Q: The target is a BLUF domain-containing protein from Betaproteobacteria, and the binder is a minibinder.

Target sequence: MLTRLIYASETTQALTPAAVQHIVDRARANNTRLHLSGLLLFDSHSFLQVLEGHRAPLSELFGRIAADPRHRRIELLEVTPVDERRFAHWSMGFAAADAAHGELFLRFGGTPQFNPYAMSAAGALGLLERLGAAQSALPAARGRAARA

Starting binder: SHRLGREARREFRRNPDLFQREFLAFLQTPEGRRAYARFLRDVERAARRGGSPEELEEFKLDFLEDLARDYRRRRR

Predicted complex (target, then binder):
Amino acid sequence: MLTRLIYASETTQALTPAAVQHIVDRARANNTRLHLSGLLLFDSHSFLQVLEGHRAPLSELFGRIAADPRHRRIELLEVTPVDERRFAHWSMGFAAADAAHGELFLRFGGTPQFNPYAMSAAGALGLLERLGAAQSALPAARGRAARA
Amino acid sequence: SHRLGREARREFRRNPDLFQREFLAFLQTPEGRRAYARFLRDVERAARRGGSPEELEEFKLDFLEDLARDYRRRRR
């Protein structure tokens, strides 16, 4: 059964650029092997992640996340069956949350500051979709003129 | 003026996971954060004024040029 999981957590320490890159590289390798896809949004203190895939490997992966000492205050925003993936472009996409995204944070979370703990599941999903779309657009050519 | 950005875009289109990795690495630098903040502001301002698709492509290539310089420095 195809399932979507969204969770928030806090980092237990400030992440260096090397540590973030290592986390991303490991997540992408694992997700590719398990046929998981998703997007991780972070700032210096918080994570907001969506994961999609079959329920069994997804549940096992979440158990490892919950046991990871780099995560604390883990809160599930959503666990639901879905009919199709919304984040299928990447084995793990990755976006940094910062002040430049304030209008999106306000739109989907009600304040201009990134606070995933104050967001509804629908708000978190909308934010993640917009940031994922913005990032996927960067390497894309002008597709509309080419599709005719 | 966007030669490196266009070349990098072709590679990133063929390899989306590479793009995500290099995009993240660039955003961990002060230069990368400034470049991305500028891109988002330019896109948002143009959208409010009804900016053209050509303007959007220029903003994307400006950012990708900066990313490409950072990426090639690290690959050597």

A: All structures and binding effects here are computed, not measured, and await confirmation by experiment.

Q: The starting binder has no reliable placement on the target, so its contacts are unknown. What does Leu24→Val/Tyr36→Ala/Phe63→Met do, across helices 2, 3 and 4?

A: It is computed to be unfavorable, so the start remains the best design so far. The placement stays uncertain, leaving no contacts to explain the result.

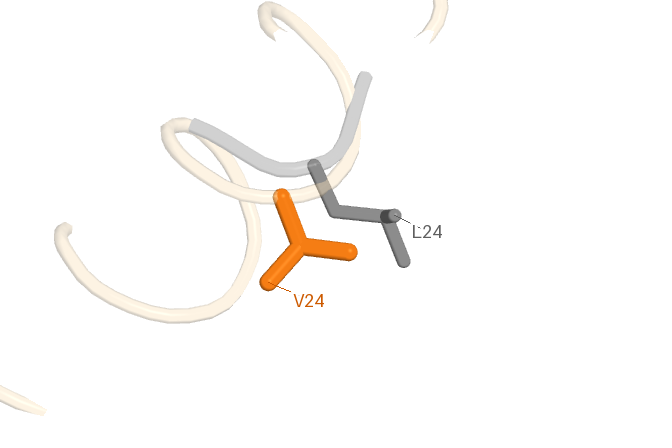
Leu24→Val, with the old binder overlaid on the new pose, the old side chain gray and the new orange; target residues, blue in these close-ups, are too distant to appear. The close-ups each come from a single predicted structure, whose polar contacts are dashed; the text goes by what most predictions agree on, which may be fewer bonds.

Q: And Phe12→Tyr/Phe23→Arg, in helices 1 and 2, again without known contacts?

A: This mutant is also computed to be unfavorable and is dropped. It finds no dependable pose, so the cause is unclear.

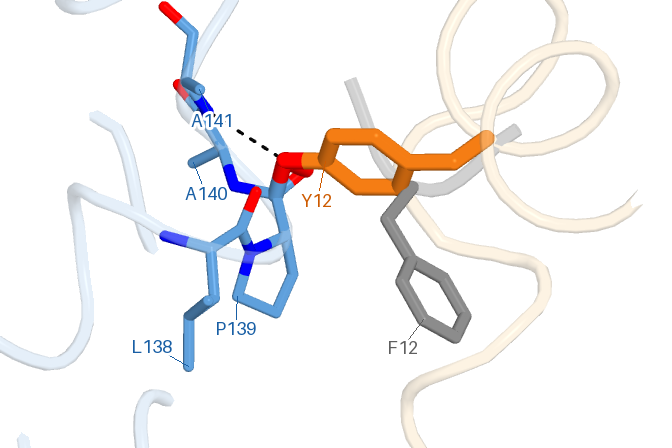
Phe12→Tyr beside target Leu138, Pro139, Ala140 and Ala141.

Q: Leu24→Phe/Leu27→Gln replaces two helix 2 leucines whose partners are unknown. How does it fare?

A: The pair is computed to be favorable and becomes the best design so far. A defined pose emerges, with Phe24 against the target's Val20, Gln21, Val24 and Phe94, and Gln27 against its Ala96. A broad ring plausibly suits that mostly nonpolar patch, though either edit could contribute.

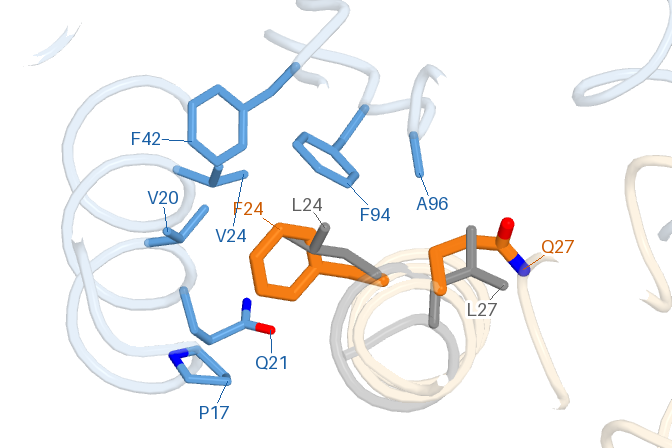
Leu24→Phe/Leu27→Gln among target Val20, Gln21, Val24, Phe94 and Ala96.

Q: Next is Arg13→Leu/Phe23→Met/Leu40→Lys. Arg13 in helix 1 touches target Ala141, Phe23 meets target Gln135 and Leu138, and Leu40 in helix 3 meets target His101 and Leu131.

A: The effect is computed to be unfavorable, and the edits are discarded. The pose becomes uncertain. Losing a ring at 23 or putting a charge near target Leu131 could each disrupt packing.

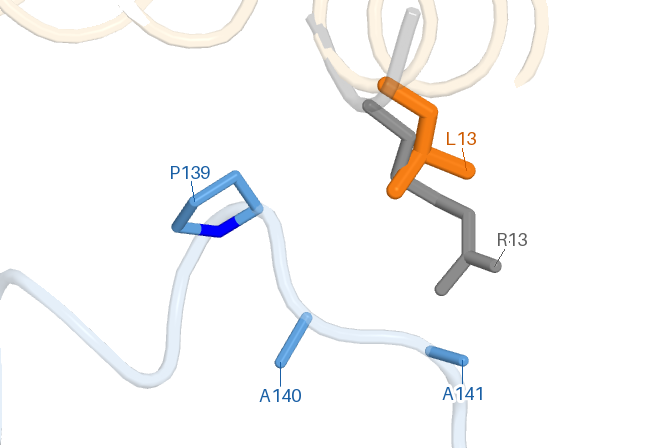
Arg13→Leu, overlaid on the earlier pose, near target Pro139, Ala140 and Ala141.

Q: What about Phe24→His/Leu64→Trp? Phe24 covers the target's Val20 patch, while Leu64 in helix 4 only grazes target Leu138.

A: It is computed to be strongly unfavorable and is rejected. No reliable pose survives. Histidine may be too polar for that patch, or tryptophan may crowd the binder's helices.

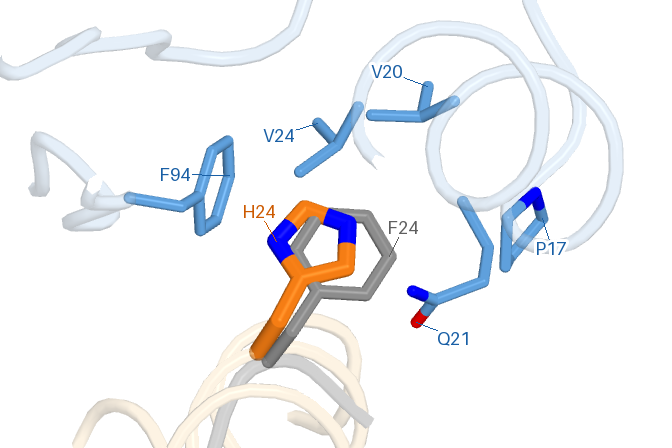
Phe24→His, overlaid on the earlier pose, with target Val20, Gln21, Val24 and Phe94.

Q: Gln20→Val/Gln28→Ile alters helix 2. Gln20 lies against target Arg28 and Trp90 and hydrogen-bonds to target Gln135, while Gln28 touches target Pro17. What happens?

A: These edits are computed to be unfavorable and are not kept. The placement is again unclear. Both new side chains branch near the backbone, which helices tend to dislike, and valine cannot supply that hydrogen bond.

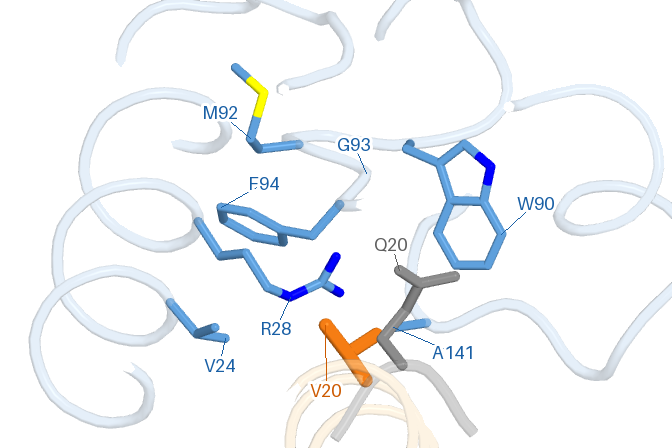
Gln20→Val near target Val24, Arg28, Trp90 and Phe94.

Q: Consider Pro16→Arg/Gln28→Met/Tyr36→Phe. Pro16 in helix 2 has no lasting partner, Gln28 touches target Pro17, and Tyr36 in helix 3 meets target His101 and hydrogen-bonds to the target's Leu131 backbone.

A: Together they are computed to be strongly favorable, giving a new best design so far. Arg16 rests on target Trp90 and hydrogen-bonds to the target's His89 backbone. Met28 reaches target Phe94 as well as Pro17, and Phe36 contacts target His101, Ala134 and Leu138. Binder Phe19 also gains target Trp90, although Gln20 loses its hydrogen bond. Broader nonpolar packing may outweigh the lost polar bonds, but no single edit can take the credit.

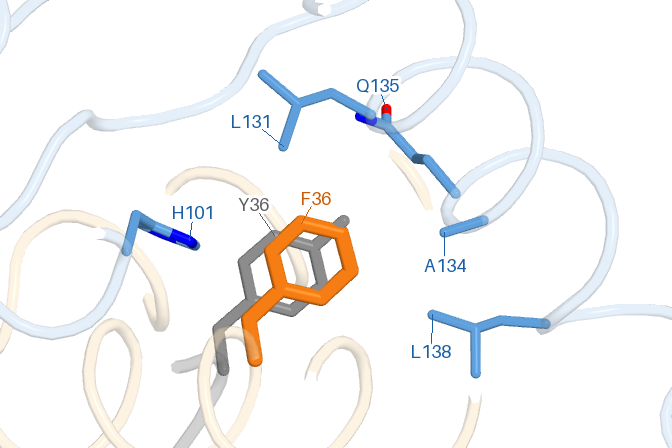
Tyr36→Phe with target His101, Leu131, Ala134, Gln135 and Leu138.

Q: In Arg9→Leu/Asp70→Asn, in helices 1 and 4, neither old residue has a persistent target contact. What is the result?

A: The mutant is computed to be favorable and takes over as the best design so far. Leu9 settles against target Pro139, while Asn70 makes no stable contact. Binder Phe23 regains target Leu138 and Phe36 picks up target Gln135, though some peripheral contacts disappear. Leucine against proline's nonpolar ring is a plausible reason, but an indirect effect of Asn70 remains possible.

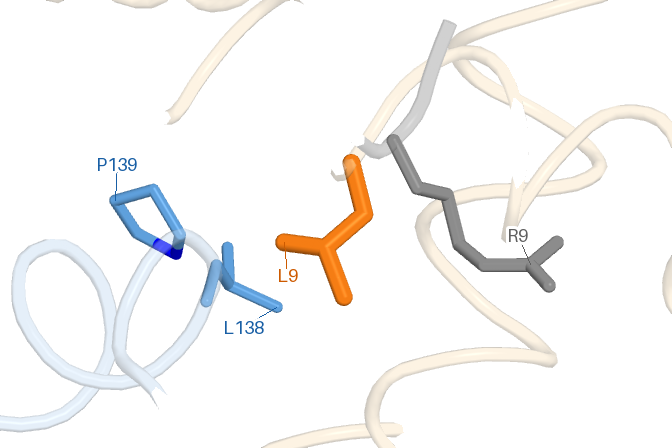
Arg9→Leu beside target Leu138 and Pro139.

Q: How about Arg16→Lys/Gln20→Val? Both old residues touch target Trp90, with Arg16 also bonding to the target's His89 backbone and Gln20 meeting its Arg28.

A: That combination is computed to be unfavorable and is set aside. Lys16 keeps target Trp90 but lacks the hydrogen bond. Val20 keeps its neighbors and adds target Phe94, which binder Met28 loses. The missing bond may matter, but both mutants containing Val20 have fared poorly, so valine is suspect too.

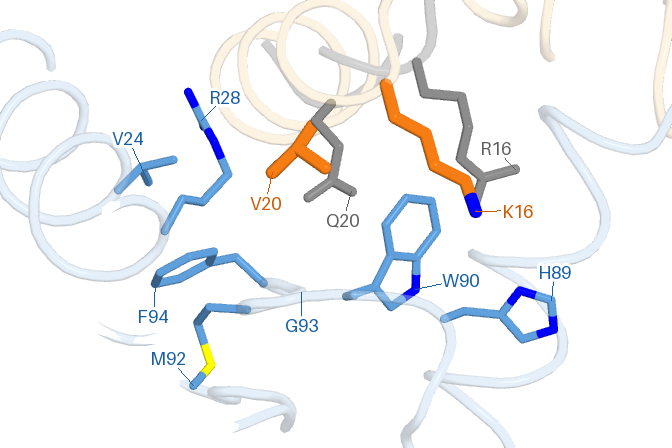
Arg16→Lys/Gln20→Val with target Arg28, His89, Trp90 and Phe94.

Q: Asp66→Ala/Arg72→Glu changes two helix 4 residues with no regular target partners. Does it matter?

A: It is computed to be unfavorable and is not retained. Neither new residue engages the target. Bonds to the target's Ala140–Arg142 loop rearrange, but the contacts offer no clear explanation.

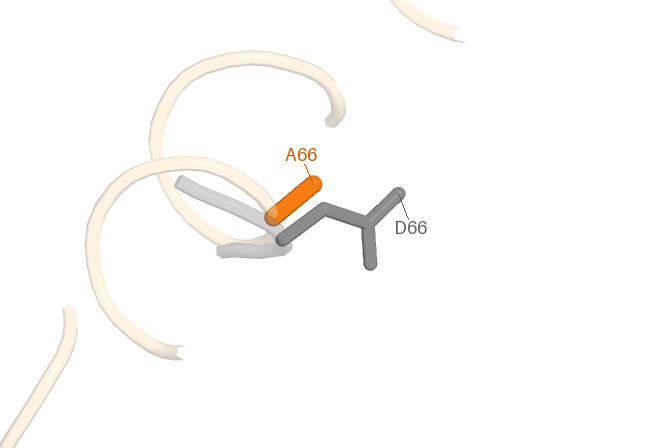
Asp66→Ala, with no target residue near enough to draw.

Q: Take Leu9→Ser/Arg16→Gln/Ala37→Gly. Leu9 touches target Pro139, Arg16 engages target His89 and Trp90, and Ala37 in helix 3 sits against target Ala100 and His101.

A: The trio is computed to be unfavorable and goes no further. Ser9 gains a hydrogen bond to the target's Ala141 backbone, but Gln16 only brushes target Pro139, and Gly37 scarcely reaches alanine's former partners. Smaller side chains probably thin the packing, and glycine may loosen the helix.

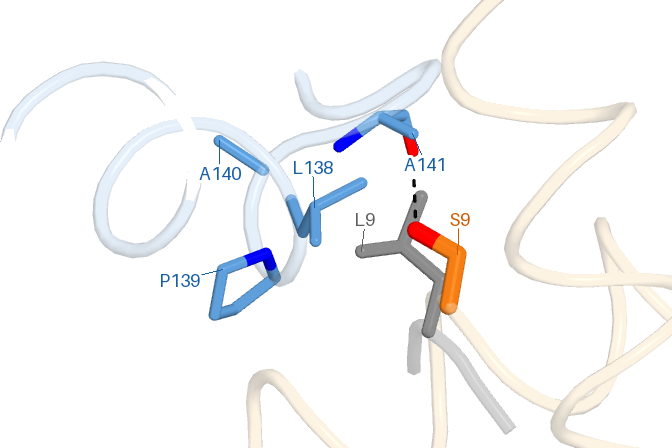
Leu9→Ser beside target Leu138, Pro139, Ala140 and Ala141.

Q: What of Pro30→Ala/Asp66→Ala, in helices 3 and 4, where neither residue holds a target contact?

A: It is computed to be roughly neutral, so the best design so far stands. Neither alanine engages the target, which probably explains the indifference.

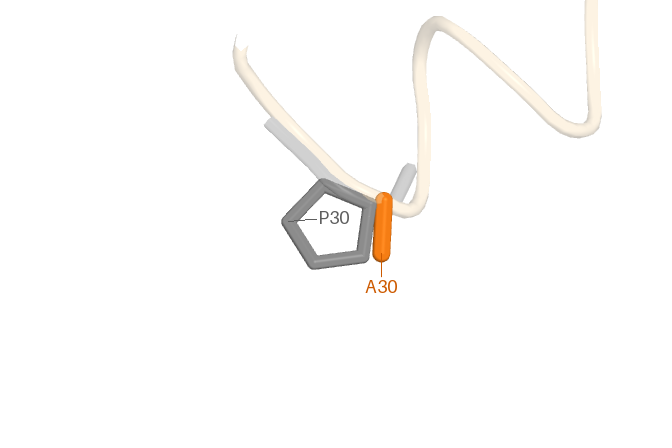
Pro30→Ala, with no target residue close enough to show.

Q: And Glu58→Arg/Asp66→Ala, removing two helix 4 acids that lack stable target partners?

A: The computed effect is about neutral, and the mutant is not adopted. Both positions remain off the interface. Binder Leu40 trades target Ala134 for Leu104, and Arg16 loses its hydrogen bond, suggesting that this bond is dispensable.

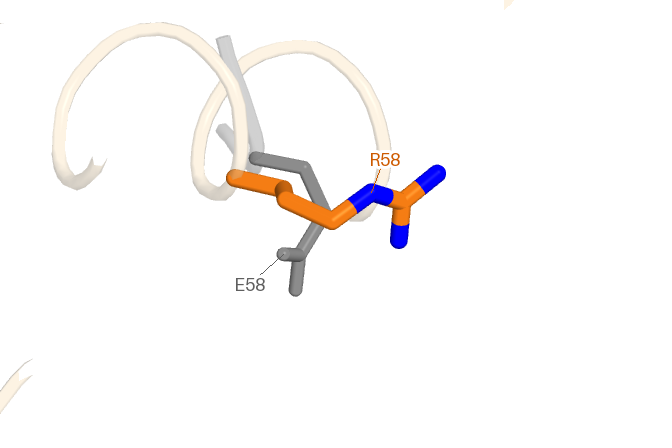
Glu58→Arg, with no target residue within drawing range.

Q: Now Gln20→Pro/Met28→Glu/Phe36→Tyr. Gln20 touches target Arg28 and Trp90, Met28 meets target Pro17 and Phe94, and Phe36 lies against target Ala134, Gln135 and Leu138.

A: This is computed to be strongly unfavorable and is discarded. The pose is no longer trustworthy. Proline may distort helix 2, and glutamate brings charge to a nonpolar patch. Tyr36 was compatible with a defined pose earlier, so it seems less likely to be the sole cause.

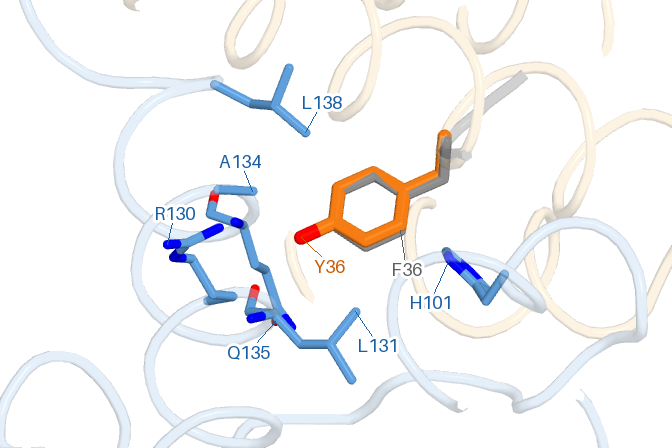
Phe36→Tyr, overlaid on the earlier pose, with target His101, Leu131, Ala134, Gln135 and Leu138.

Q: Glu58→Arg/Arg72→Glu swaps charges in helix 4, at positions without steady target partners. What follows?

A: It is computed to be essentially neutral and is not carried forward. Neither new side chain engages the target. Arg72→Glu and Asp66→Ala are thus each tolerated in other pairings, and their poor result together remains unexplained.

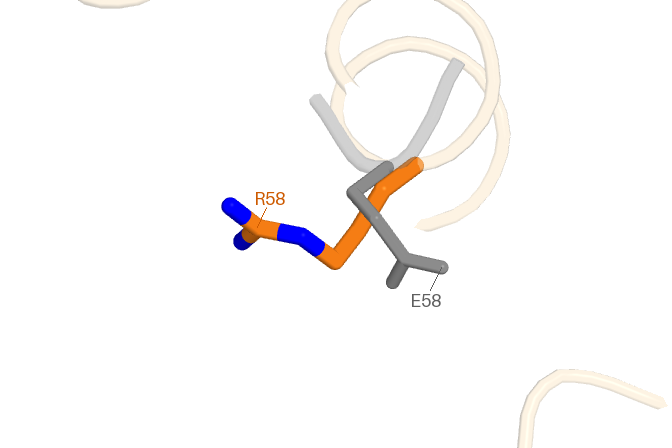
Glu58→Arg, with no target residue nearby to display.

Q: What does Arg16→His/Phe36→Met do? Arg16 engages target His89 and Trp90, and Phe36 spans target Ala134, Gln135 and Leu138.

A: The pair is computed to be strongly unfavorable and is dropped. His16 touches target Trp90 without the hydrogen bond, Met36 keeps only target Ala134, and neighboring Ala37 loses target His101. Methionine probably covers this target helix less well than a flat ring, though histidine may share the blame.

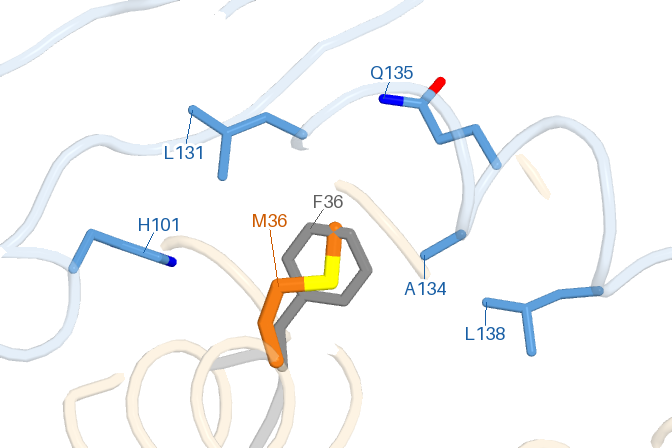
Phe36→Met with target His101, Leu131, Ala134, Gln135 and Leu138.

Q: How does Arg16→Pro/Phe23→Tyr/Phe39→Tyr fare? Arg16 has the same partners, Phe23 touches target Gln135 and Leu138, and Phe39 in helix 3 touches target Ala134 and Leu138.

A: Overall it is computed to be about neutral, leaving the best design so far in place. Pro16 has no lasting contact. Both tyrosines preserve the ring packing and add hydrogen bonds to the target backbone, Tyr23 at Phe94 and Tyr39 at Ala134. These may offset the loss of Arg16, or arginine may simply contribute little.

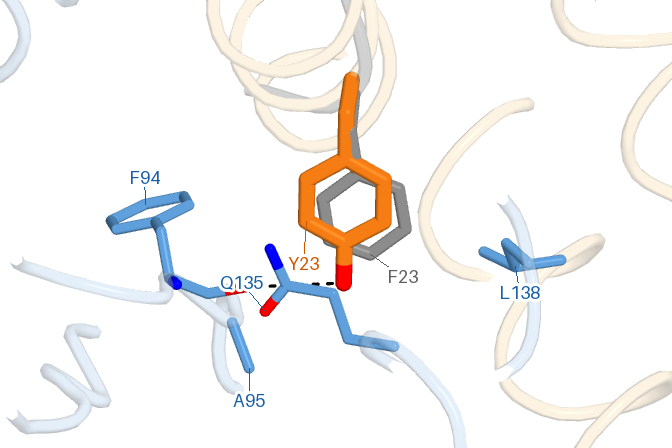
Phe23→Tyr with target Phe94, Ala95, Gln135 and Leu138.

Q: And Gln20→Glu/Phe23→Asp/Phe63→Trp? Gln20 meets target Arg28 and Trp90, while Phe23 and helix 4's Phe63 both contact target Leu138, with Phe23 also touching its Gln135.

A: The outcome is computed to be strongly unfavorable, and the mutant is rejected. No credible pose remains. Aspartate replaces a ring with a charge beside target Leu138, a likely cost, although Glu20 and the bulkier Trp63 could also contribute.

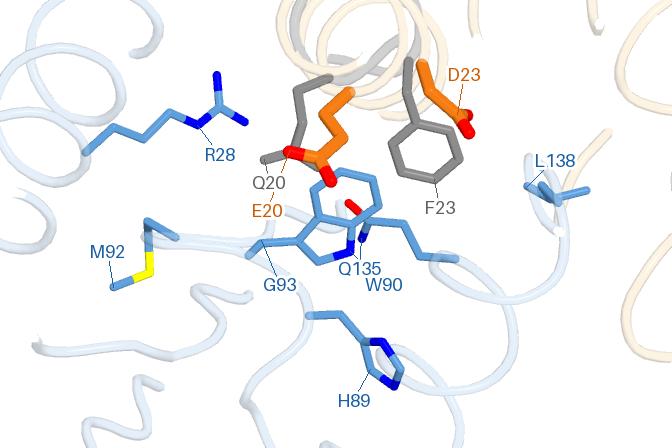
Gln20→Glu/Phe23→Asp, overlaid on the earlier pose, with target Arg28, Trp90, Gln135 and Leu138.

Q: Which design comes out best overall?

A: The one carrying Arg9→Leu/Pro16→Arg/Leu24→Phe/Leu27→Gln/Gln28→Met/Tyr36→Phe/Asp70→Asn. It is computed to be far more favorable than the start, with a confidently predicted interface.

Final binder: SHRLGREALREFRRNRDLFQREFFAFQMTPEGRRAFARFLRDVERAARRGGSPEELEEFKLDFLEDLARNYRRRRR

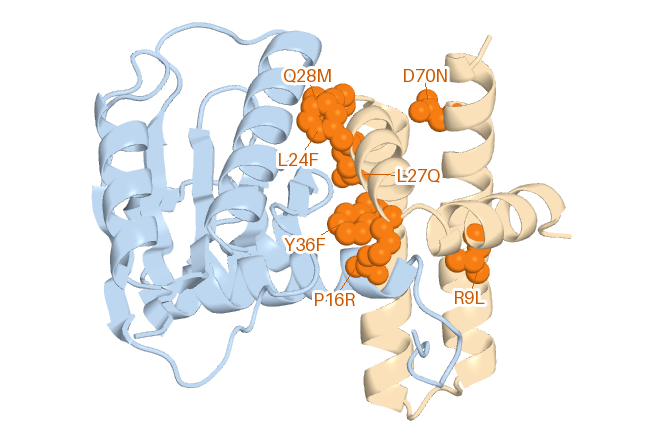
The final complex, with the target pale blue, the binder pale orange and side chains that differ from the start as orange spheres.

Q: What does this target want from a binder?

A: The predictions favor aromatic packing on two patches. Binder Phe19, Phe23, Phe36, Phe39 and Phe63 gather around target Leu138, with tyrosine tolerated in the mutant changing both 23 and 39. Binder Phe24 and Met28 cover the patch formed by target Pro17, Val20, Val24 and Phe94. Nearby, the models favor leucine at 9 against target Pro139, Ala37 and Leu40 along helix 3, and Gln20 beside target Trp90, where Arg16 is a plausible but replaceable partner.

Charges fit around the rim, with predicted salt bridges from binder Arg33 to target Asp98, Glu44 to target Arg107 and Arg130, and Glu54 to target Arg142, although none is tested by an edit. Changes at binder positions 30, 58, 66 and 72 bring no predicted gain.

The predictions argue against losing the rings at 23, 24 or 36, placing charges at 23, 28 or 40, and putting valine or proline at 20. Since every mutant combines edits, these preferences for individual positions remain inferences.